The target is the bacterial quinol monooxygenase YgiN, possibly represented here by a single domain.

Target sequence: MIKLGLLITLEAKPDKEAALEFFLKSALPLAQNEPDTVTWYAFKINSNTFGIFDTFNSEQGRQAHLSGPVAQALIARANELLTKPPLIQNIDIPAYK

Its binding site is largely helical and is approached by a nanobody.

Starting nanobody sequence: DVQLVESGGGLVQPGGSLRLSCAASGFTSRILAMGWFRQAPGKEREFIGAIIVSSGRTYYEVSEKGRFTISRDNSKNTLYLQMNSLRPEDTAVYYCAASLQLGPGLLRDYWGQGTLVTVSS

Backbone model:
């Protein structure tokens, strides 16, 4: 049962918008292999603003994601791709379908 | 490391078609995704689309939907971009990219040198 999520906001550096989008698409197989990540969406709001929305059944699952291969890959390239550190917001999910 | 070599660019009239190729060599077994990008003179590099190697699933930038098709020959590690109904606005250097998983949580991009496409009447 989905209870928790993360909303992650990513602001691409000038001339890194395409690279950030490719990074997010390339990370999909890593997210698919995370057993405790229930859903995972990469999204684009505008030309330089992207994000990730993902969901979990438990705090353990959320913490496993935050220390997992997707998060590690993002952190390793954050200074290269982003104007500032990712904004990470913990979310409670009171309703879903 | 992988090496990526694009080919198939050239001069084409508006309404024409071109097929671009990108041959990958080296440690190709580590490739997670491949993609096409382009950069017109004086503009930022823009994403065209990508393919996930393990599933064959393709993703396209919304504005290019319907005219461009990405495919991959698994046996030759070659990525293709079929471009139809070309317009002068498609004039750009087209780049191939690959994302490799070099370790747990380590993704690195490799890029080709590009191939020029000129669409001119």
């Amino acid at each position: 049962m989905i209870k928790l999520g993360l909303l992650i906001t990513l602001e691409a550096k000038p001339d890194k918008e395409a690279a950030l989008e490719f990074f997010l698409k390339s990370a999909l197989p890593l997210a698919q292999n995370e057993p405790d990540t229930v859903t995972w969406y990469a999204f684009k709001i505008n030309s330089n603003t992207f994000g990730i929305f993902d969901t979990f059944n438990s705090e353990q699952g959320r913490q496993a994601h935050l220390s997992g291969p997707v998060a590690q890959a993002l952190i390793a390239r954050a200074n290269e791709l982003l104007t500032k550190p990712p904004l990470i917001q913990n979310i409670d999910i009171p309703a879903y379908k | 490391d992988v090496q990526l070599v694009e080919s198939g660019g050239g001069l084409v009239q508006p309404g024409g078609s071109l097929r671009l190729s990108c041959a990958a060599s080296g440690f190709t077994s580590r490739i997670l995704a491949m993609g096409w990008f382009r950069q017109a003179p004086g503009k930022e590099r823009e994403f065209i689309g990508a393919i996930i190697v393990s599933s064959g699933r393709t993703y396209y930038e919304v504005s290019e939907k319907g005219r461009f098709t990405i495919s991959r020959d698994n046996s030759k590690n070659t990525l293709y971009l079929q471009m139809n109904s070309l317009r002068p606005e498609d004039t750009a250097v087209y780049y191939c990219a690959a994302s490799l998983q070099l370790g747990p949580g380590l993704l690195r991009d490799y890029w080709g040198q590009g191939t020029l496409v000129t669409v001119s009447s």

Target residues Ala18 to Leu30 present a mostly hydrophobic surface, flanked by a second helical stretch containing Ala73 and Arg77. Numbering is sequential along each chain rather than by an antibody scheme, and every mutation is in the binder. All structures and outcomes described here are computed, not measured. The starting nanobody is the current lead until a variant surpasses it.

## Trial 1: Positions 97, 105 and 107

With tryptophan in place of Ala97, tyrosine in place of Gly105 and glutamine in place of Leu107, predicted binding strength shrinks sharply. In the current lead, Ala97 rests on target Phe22, Gly105 forms a backbone hydrogen bond with target Ala73, and Leu107 lies among target Phe23, Ser26, Ala27, Leu30 and Ala73. Added bulk or polarity may disrupt this fit, but the variant cannot be reliably placed.

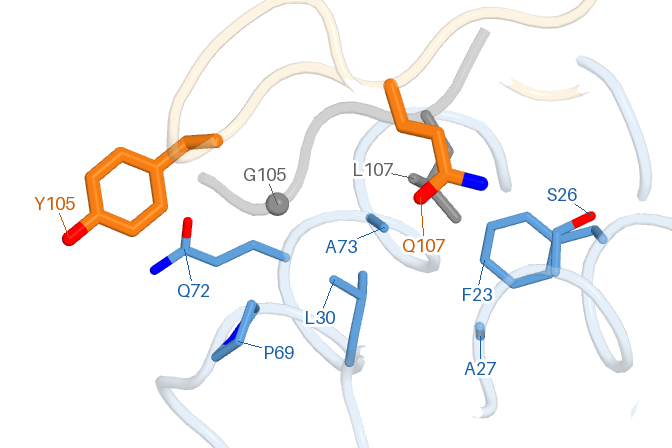
Glutamine in place of Leu107 and tyrosine in place of Gly105, overlaid on the earlier pose, with old side chains gray, new ones orange and target residues, including Phe23 and Ala73, blue. Throughout, dashed lines are the polar contacts of just the one model drawn; the text follows the consensus of the predictions, so the two can differ.

## Trial 2: Positions 33, 104 and 106

Introducing asparagine in place of both Ala33 and Pro104, with threonine in place of Leu106, appears to compromise modelled binding severely. Only Ala33 had substantial contacts, with target Phe22 and Ser26. No dependable complex emerges, so the cause is unresolved.

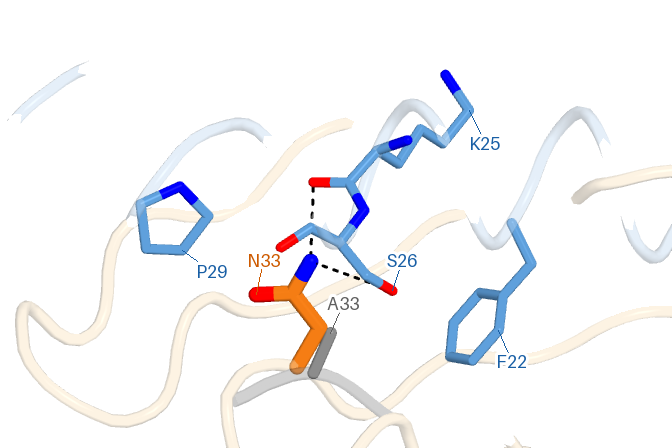
Asparagine in place of Ala33, beside target Phe22 and Ser26.

## Trial 3: Positions 97 and 109

When the current lead receives tryptophan in place of Ala97 and glutamate in place of Asp109, predicted binding declines steeply. Both original residues touch target Phe22, and Asp109 forms a salt bridge with target Arg77. Larger side chains may crowd this region, although the variant's geometry is uncertain.

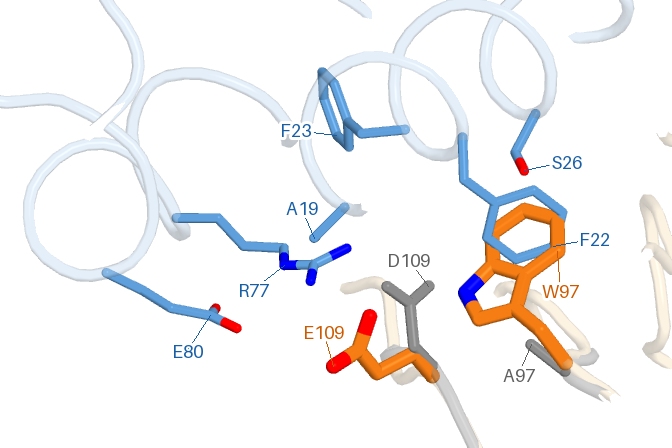
Glutamate in place of Asp109 and tryptophan in place of Ala97, overlaid on the earlier pose near target Phe22 and Arg77.

## Trial 4: Positions 99 and 101

The expected effect of valine in place of Ser99 and leucine in place of Gln101 is strongly detrimental. Ser99 meets target Phe22 and hydrogen-bonds to target Ser26, while Gln101 grazes target Leu30. Branched valine may fit poorly, but there is no trustworthy structure to confirm this.

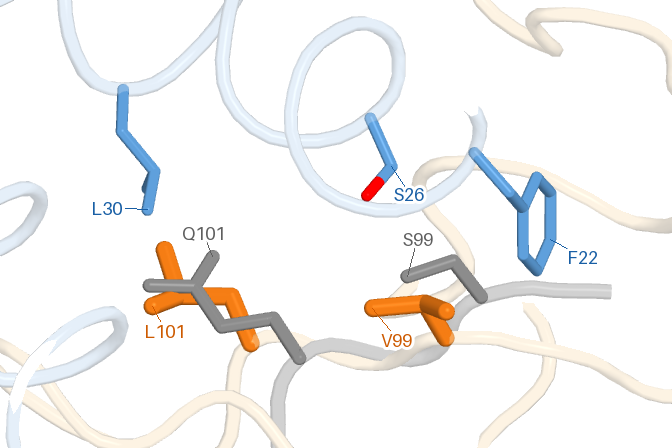
Valine in place of Ser99 and leucine in place of Gln101, near target Phe22, Ser26 and Leu30.

## Trial 5: Positions 34 and 105

Phenylalanine in place of both Met34 and Gly105 puts computed binding far below the current lead. Met34 only brushes target Phe22, whereas Gly105 bonds to the target backbone, an approach that a ring could obstruct. The variant finds no convincing binding arrangement.

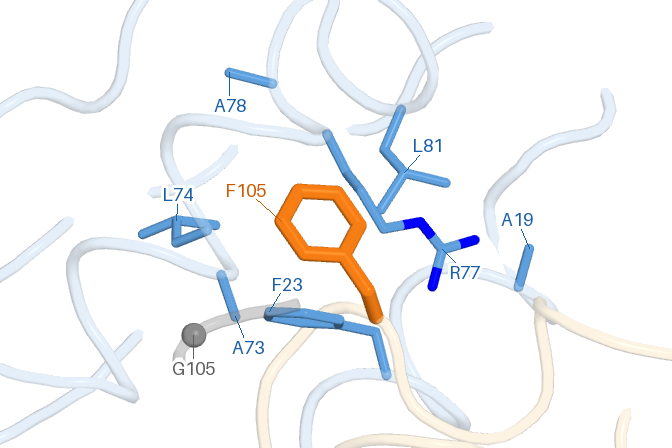
Phenylalanine in place of Gly105, overlaid on the earlier pose near target Phe23, Ala73 and Arg77.

## Trial 6: Position 52

With phenylalanine in place of Ile52, predicted binding goes up markedly. Isoleucine reaches only target Pro29, while the broader ring also covers target Lys25 and Leu28, plausibly burying more nonpolar surface. Binder Arg45 and Trp111 also gain contact with target Ala18, although binder Ala33 loses its packing. This variant becomes the current lead.

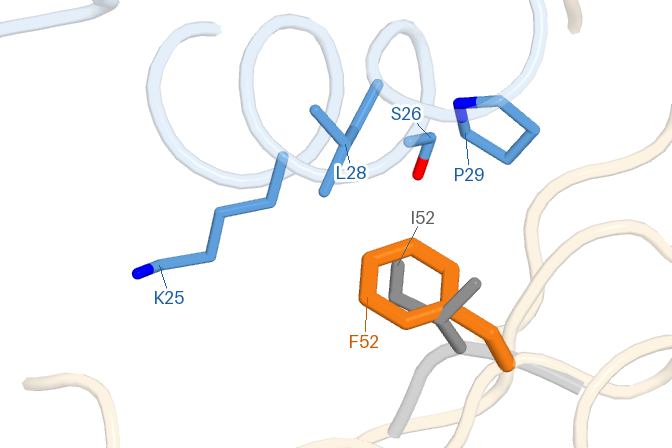
Phenylalanine in place of Ile52, beside target Lys25, Leu28 and Pro29.

## Trial 7: Positions 52, 59 and 99

For the variant with tyrosine in place of Phe52, phenylalanine in place of Tyr59 and isoleucine in place of Ser99, modelled binding weakens. Tyr52 hydrogen-bonds to the backbone of target Lys25, while Phe59 takes over packing against that residue. Ile99 touches target Ser26 but cannot keep serine's hydrogen bond. Any of these exchanges could carry the cost.

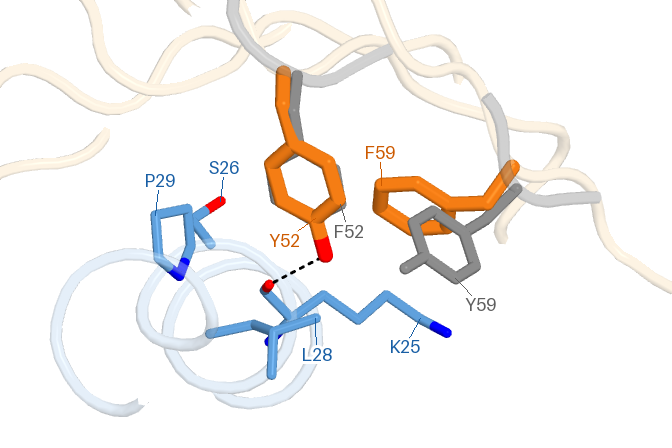
Tyrosine in place of Phe52 and phenylalanine in place of Tyr59, near target Lys25, Leu28 and Pro29.

## Trial 8: Position 105

Leucine in place of Gly105 appears to compromise predicted binding greatly. A complex with a backbone hydrogen bond to target Ala73 gives way to one that cannot be reliably modelled. This single mutation suggests that the loop needs glycine's small size or conformational freedom.

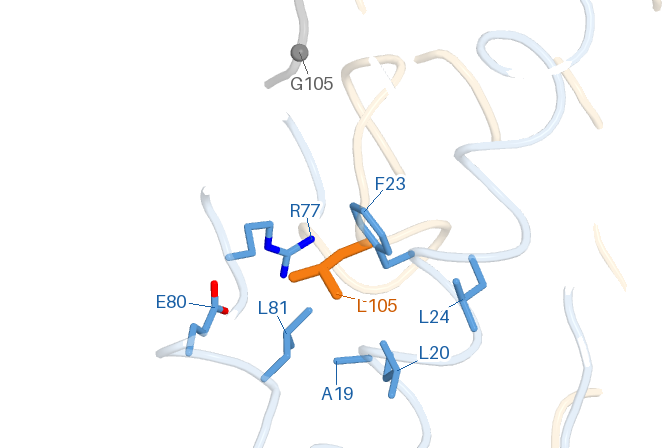
Leucine in place of Gly105, overlaid on the earlier pose near target Phe23 and Arg77.

## Trial 9: Position 107

When valine is introduced in place of Leu107, computed binding declines sharply. Valine keeps contact with target Phe23 and Ala73 but loses target Ala27 and Leu30. It is probably too short to span this hydrophobic patch.

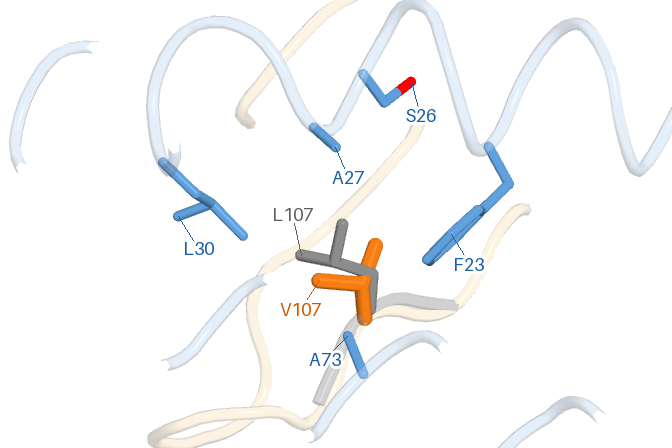
Valine in place of Leu107, among target Phe23, Ala27, Leu30 and Ala73.

## Trial 10: Position 98

From threonine in place of Ala98, essentially no effect on affinity is expected. Both residues merely skim target Phe22, and the mutation is not carried forward.

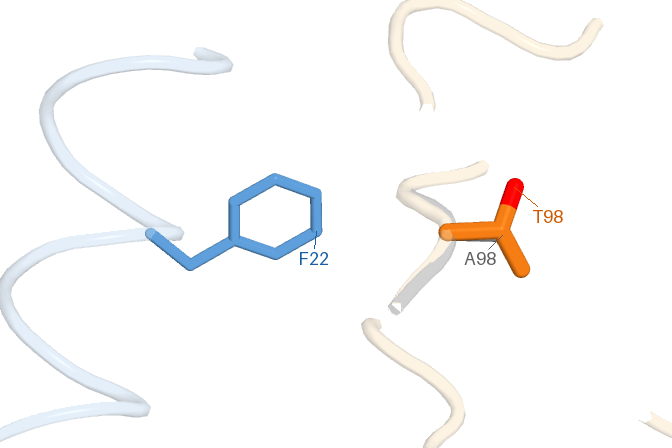
Threonine in place of Ala98, near target Phe22.

## Trial 11: Positions 99, 101 and 108

Alanine in place of Ser99, leucine in place of Gln101 and glutamine in place of Arg108 put predicted binding above the current lead. Ala99 stays against target Phe22 without the hydrogen bond to target Ser26, and Leu101 settles onto target Leu30. Gln108 removes a positive charge near target Arg77, to which binder Leu107 gains a backbone hydrogen bond while losing contact with target Leu30 and Ala73. Better packing and reduced repulsion may both contribute, and all three mutations are kept.

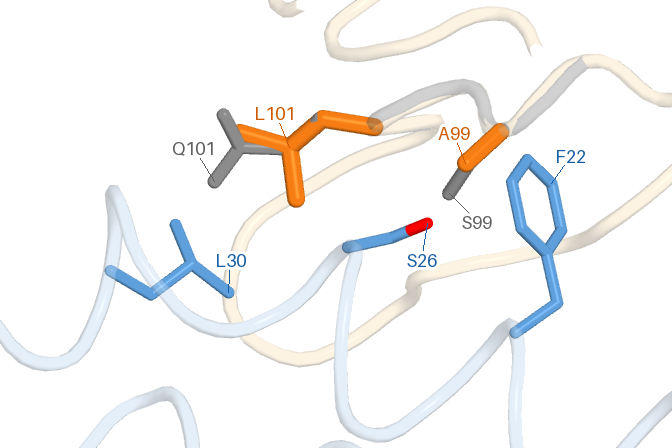
Alanine in place of Ser99 and leucine in place of Gln101, beside target Phe22, Ser26 and Leu30.

## Trial 12: Positions 98, 105 and 107

With aspartate in place of Ala98, glutamine in place of Gly105 and tyrosine in place of Leu107, modelled binding drops drastically. No credible complex shows what becomes of the contacts with target Phe23, Ala73 and Arg77, but the result fits the sensitivity already seen at binder positions 105 and 107.

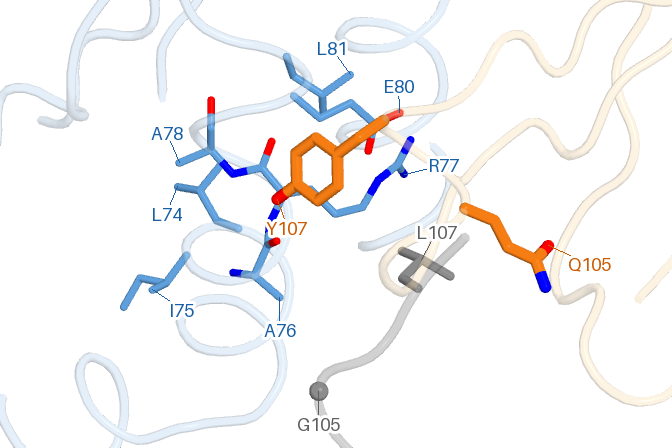
Tyrosine in place of Leu107 and glutamine in place of Gly105, overlaid on the earlier pose near target Ala76, Arg77 and Glu80.

## Trial 13: Positions 32 and 106

For the variant with isoleucine in place of Leu32 and aspartate in place of Leu106, predicted binding strength grows. Residue 32 still only brushes target Ser26 and Leu30, and residue 106 loses a marginal contact with target Ala73. The contacts do not explain the gain. Both mutations enter the current lead.

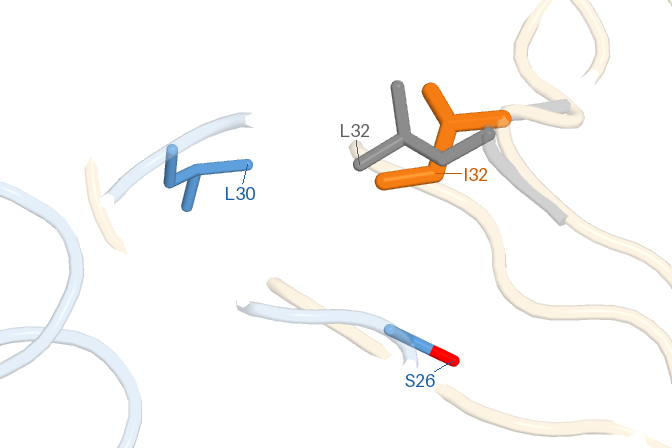
Isoleucine in place of Leu32, near target Ser26 and Leu30.

## Trial 14: Positions 52, 59 and 101

Valine in place of Phe52, phenylalanine in place of Tyr59 and tryptophan in place of Leu101 appear to compromise computed binding. Val52 retains only target Pro29, Phe59 remains on target Leu28, and Trp101 reaches target Pro69 as well as Leu30. Lost coverage at position 52 is a plausible cause, though it is not isolated here.

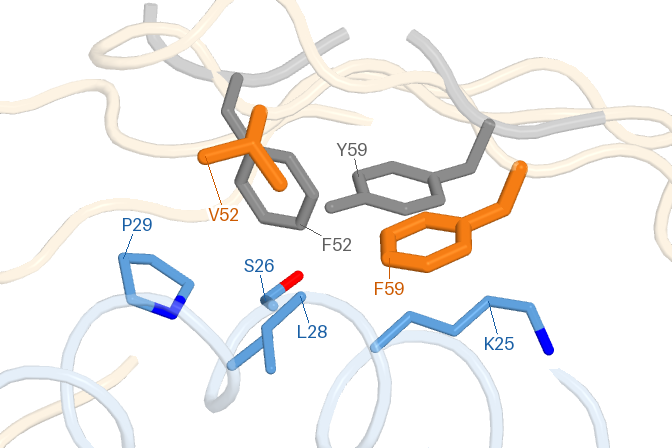
Valine in place of Phe52 and phenylalanine in place of Tyr59, near target Lys25, Leu28 and Pro29.

## Trial 15: Positions 33, 57 and 98

When the current lead receives valine in place of Ala33, lysine in place of Arg57 and serine in place of Ala98, predicted binding holds roughly steady. Val33 adds packing against target Phe22 and Ser26, while the other two positions remain peripheral. The added contact brings no evident net benefit, and none of the mutations is kept.

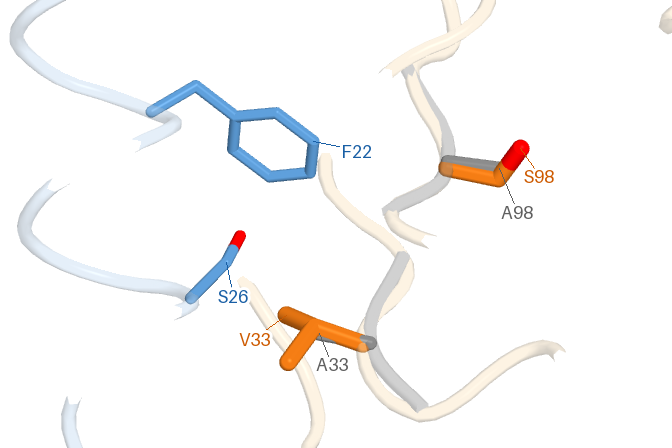
Valine in place of Ala33 and serine in place of Ala98, beside target Phe22 and Ser26.

## Trial 16: Positions 101, 104 and 107

The expected effect of valine in place of Leu101, alanine in place of Pro104 and tryptophan in place of Leu107 is highly detrimental. Val101 largely withdraws from target Leu30, and Trp107 touches more of the target but loses the backbone hydrogen bond to its Arg77. Ala104 still grazes target Gln72, although removing proline may loosen the loop.

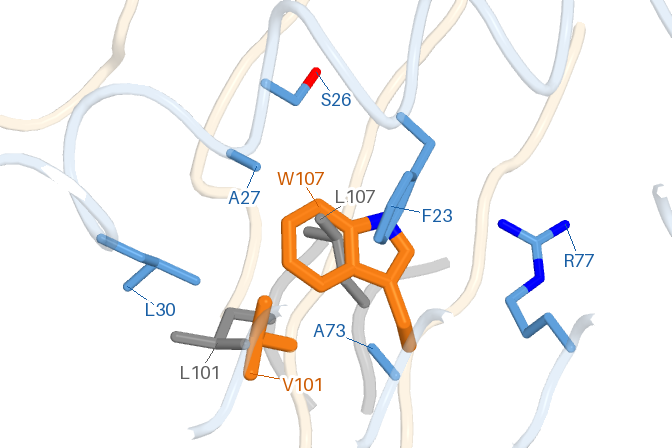
Tryptophan in place of Leu107 and valine in place of Leu101, near target Phe23, Leu30 and Arg77.

## Trial 17: Positions 52, 99 and 108

Isoleucine in place of Phe52, serine in place of Ala99 and arginine in place of Gln108, all starting residues, put predicted binding far below the current lead. Ile52 gives up target Lys25 and Leu28, and Arg108 returns a positive charge near target Arg77. Ser99 recovers its hydrogen bond to target Ser26, apparently without compensating.

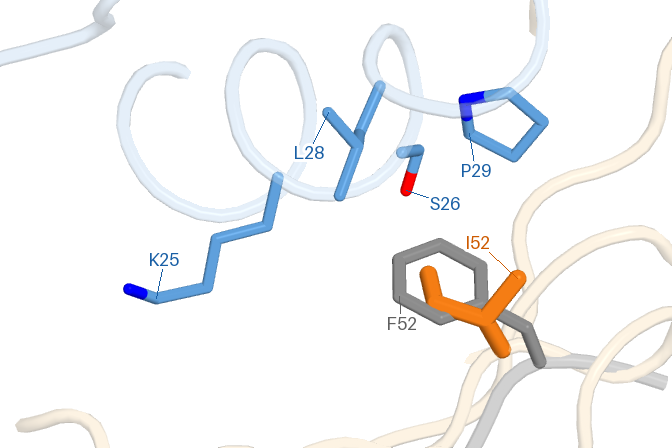
Isoleucine in place of Phe52, beside target Lys25, Leu28 and Pro29.

## The resulting design and its interface

The best design is that of trial 13, with much stronger predicted binding than the start and a confidently modelled interface. Its new residues are Ile32, Phe52, Ala99, Leu101, Asp106 and Gln108.

Final sequence: DVQLVESGGGLVQPGGSLRLSCAASGFTSRIIAMGWFRQAPGKEREFIGAIFVSSGRTYYEVSEKGRFTISRDNSKNTLYLQMNSLRPEDTAVYYCAAALLLGPGDLQDYWGQGTLVTVSS

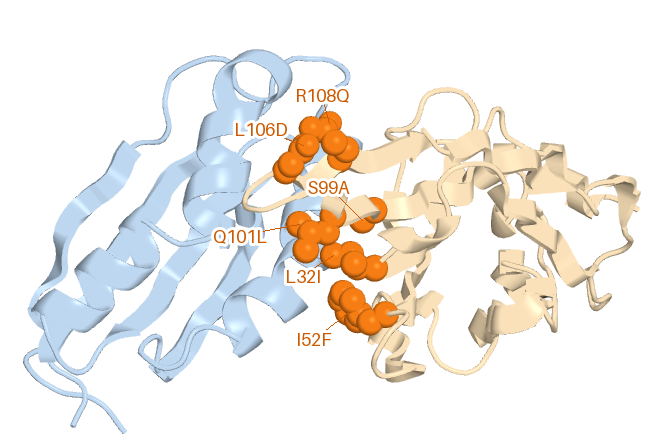
The final complex, with the target pale blue, the binder pale orange and side chains that differ from the start as orange spheres.

The predictions most clearly favor three binder residues, each tested alone: phenylalanine at 52 to cover target Lys25, Leu28 and Pro29, glycine at 105 beside target Ala73, and leucine at 107 against target Phe23 and Ala27. Alanine at 99, leucine at 101 and neutral glutamine at 108 are supported only as a group, as are Ile32 and Asp106.

Target Phe22 is central to the modelled interface, surrounded by the binder's small Ala97 and Ala99, its aromatic framework residues Phe37 and Trp111, and Asp109, which also pairs with target Arg77. The predictions favor preserving this arrangement. They argue against enlarging residues 97 and 109 together, putting a smaller aliphatic residue at 52, adding bulk at 105 or shortening residue 107.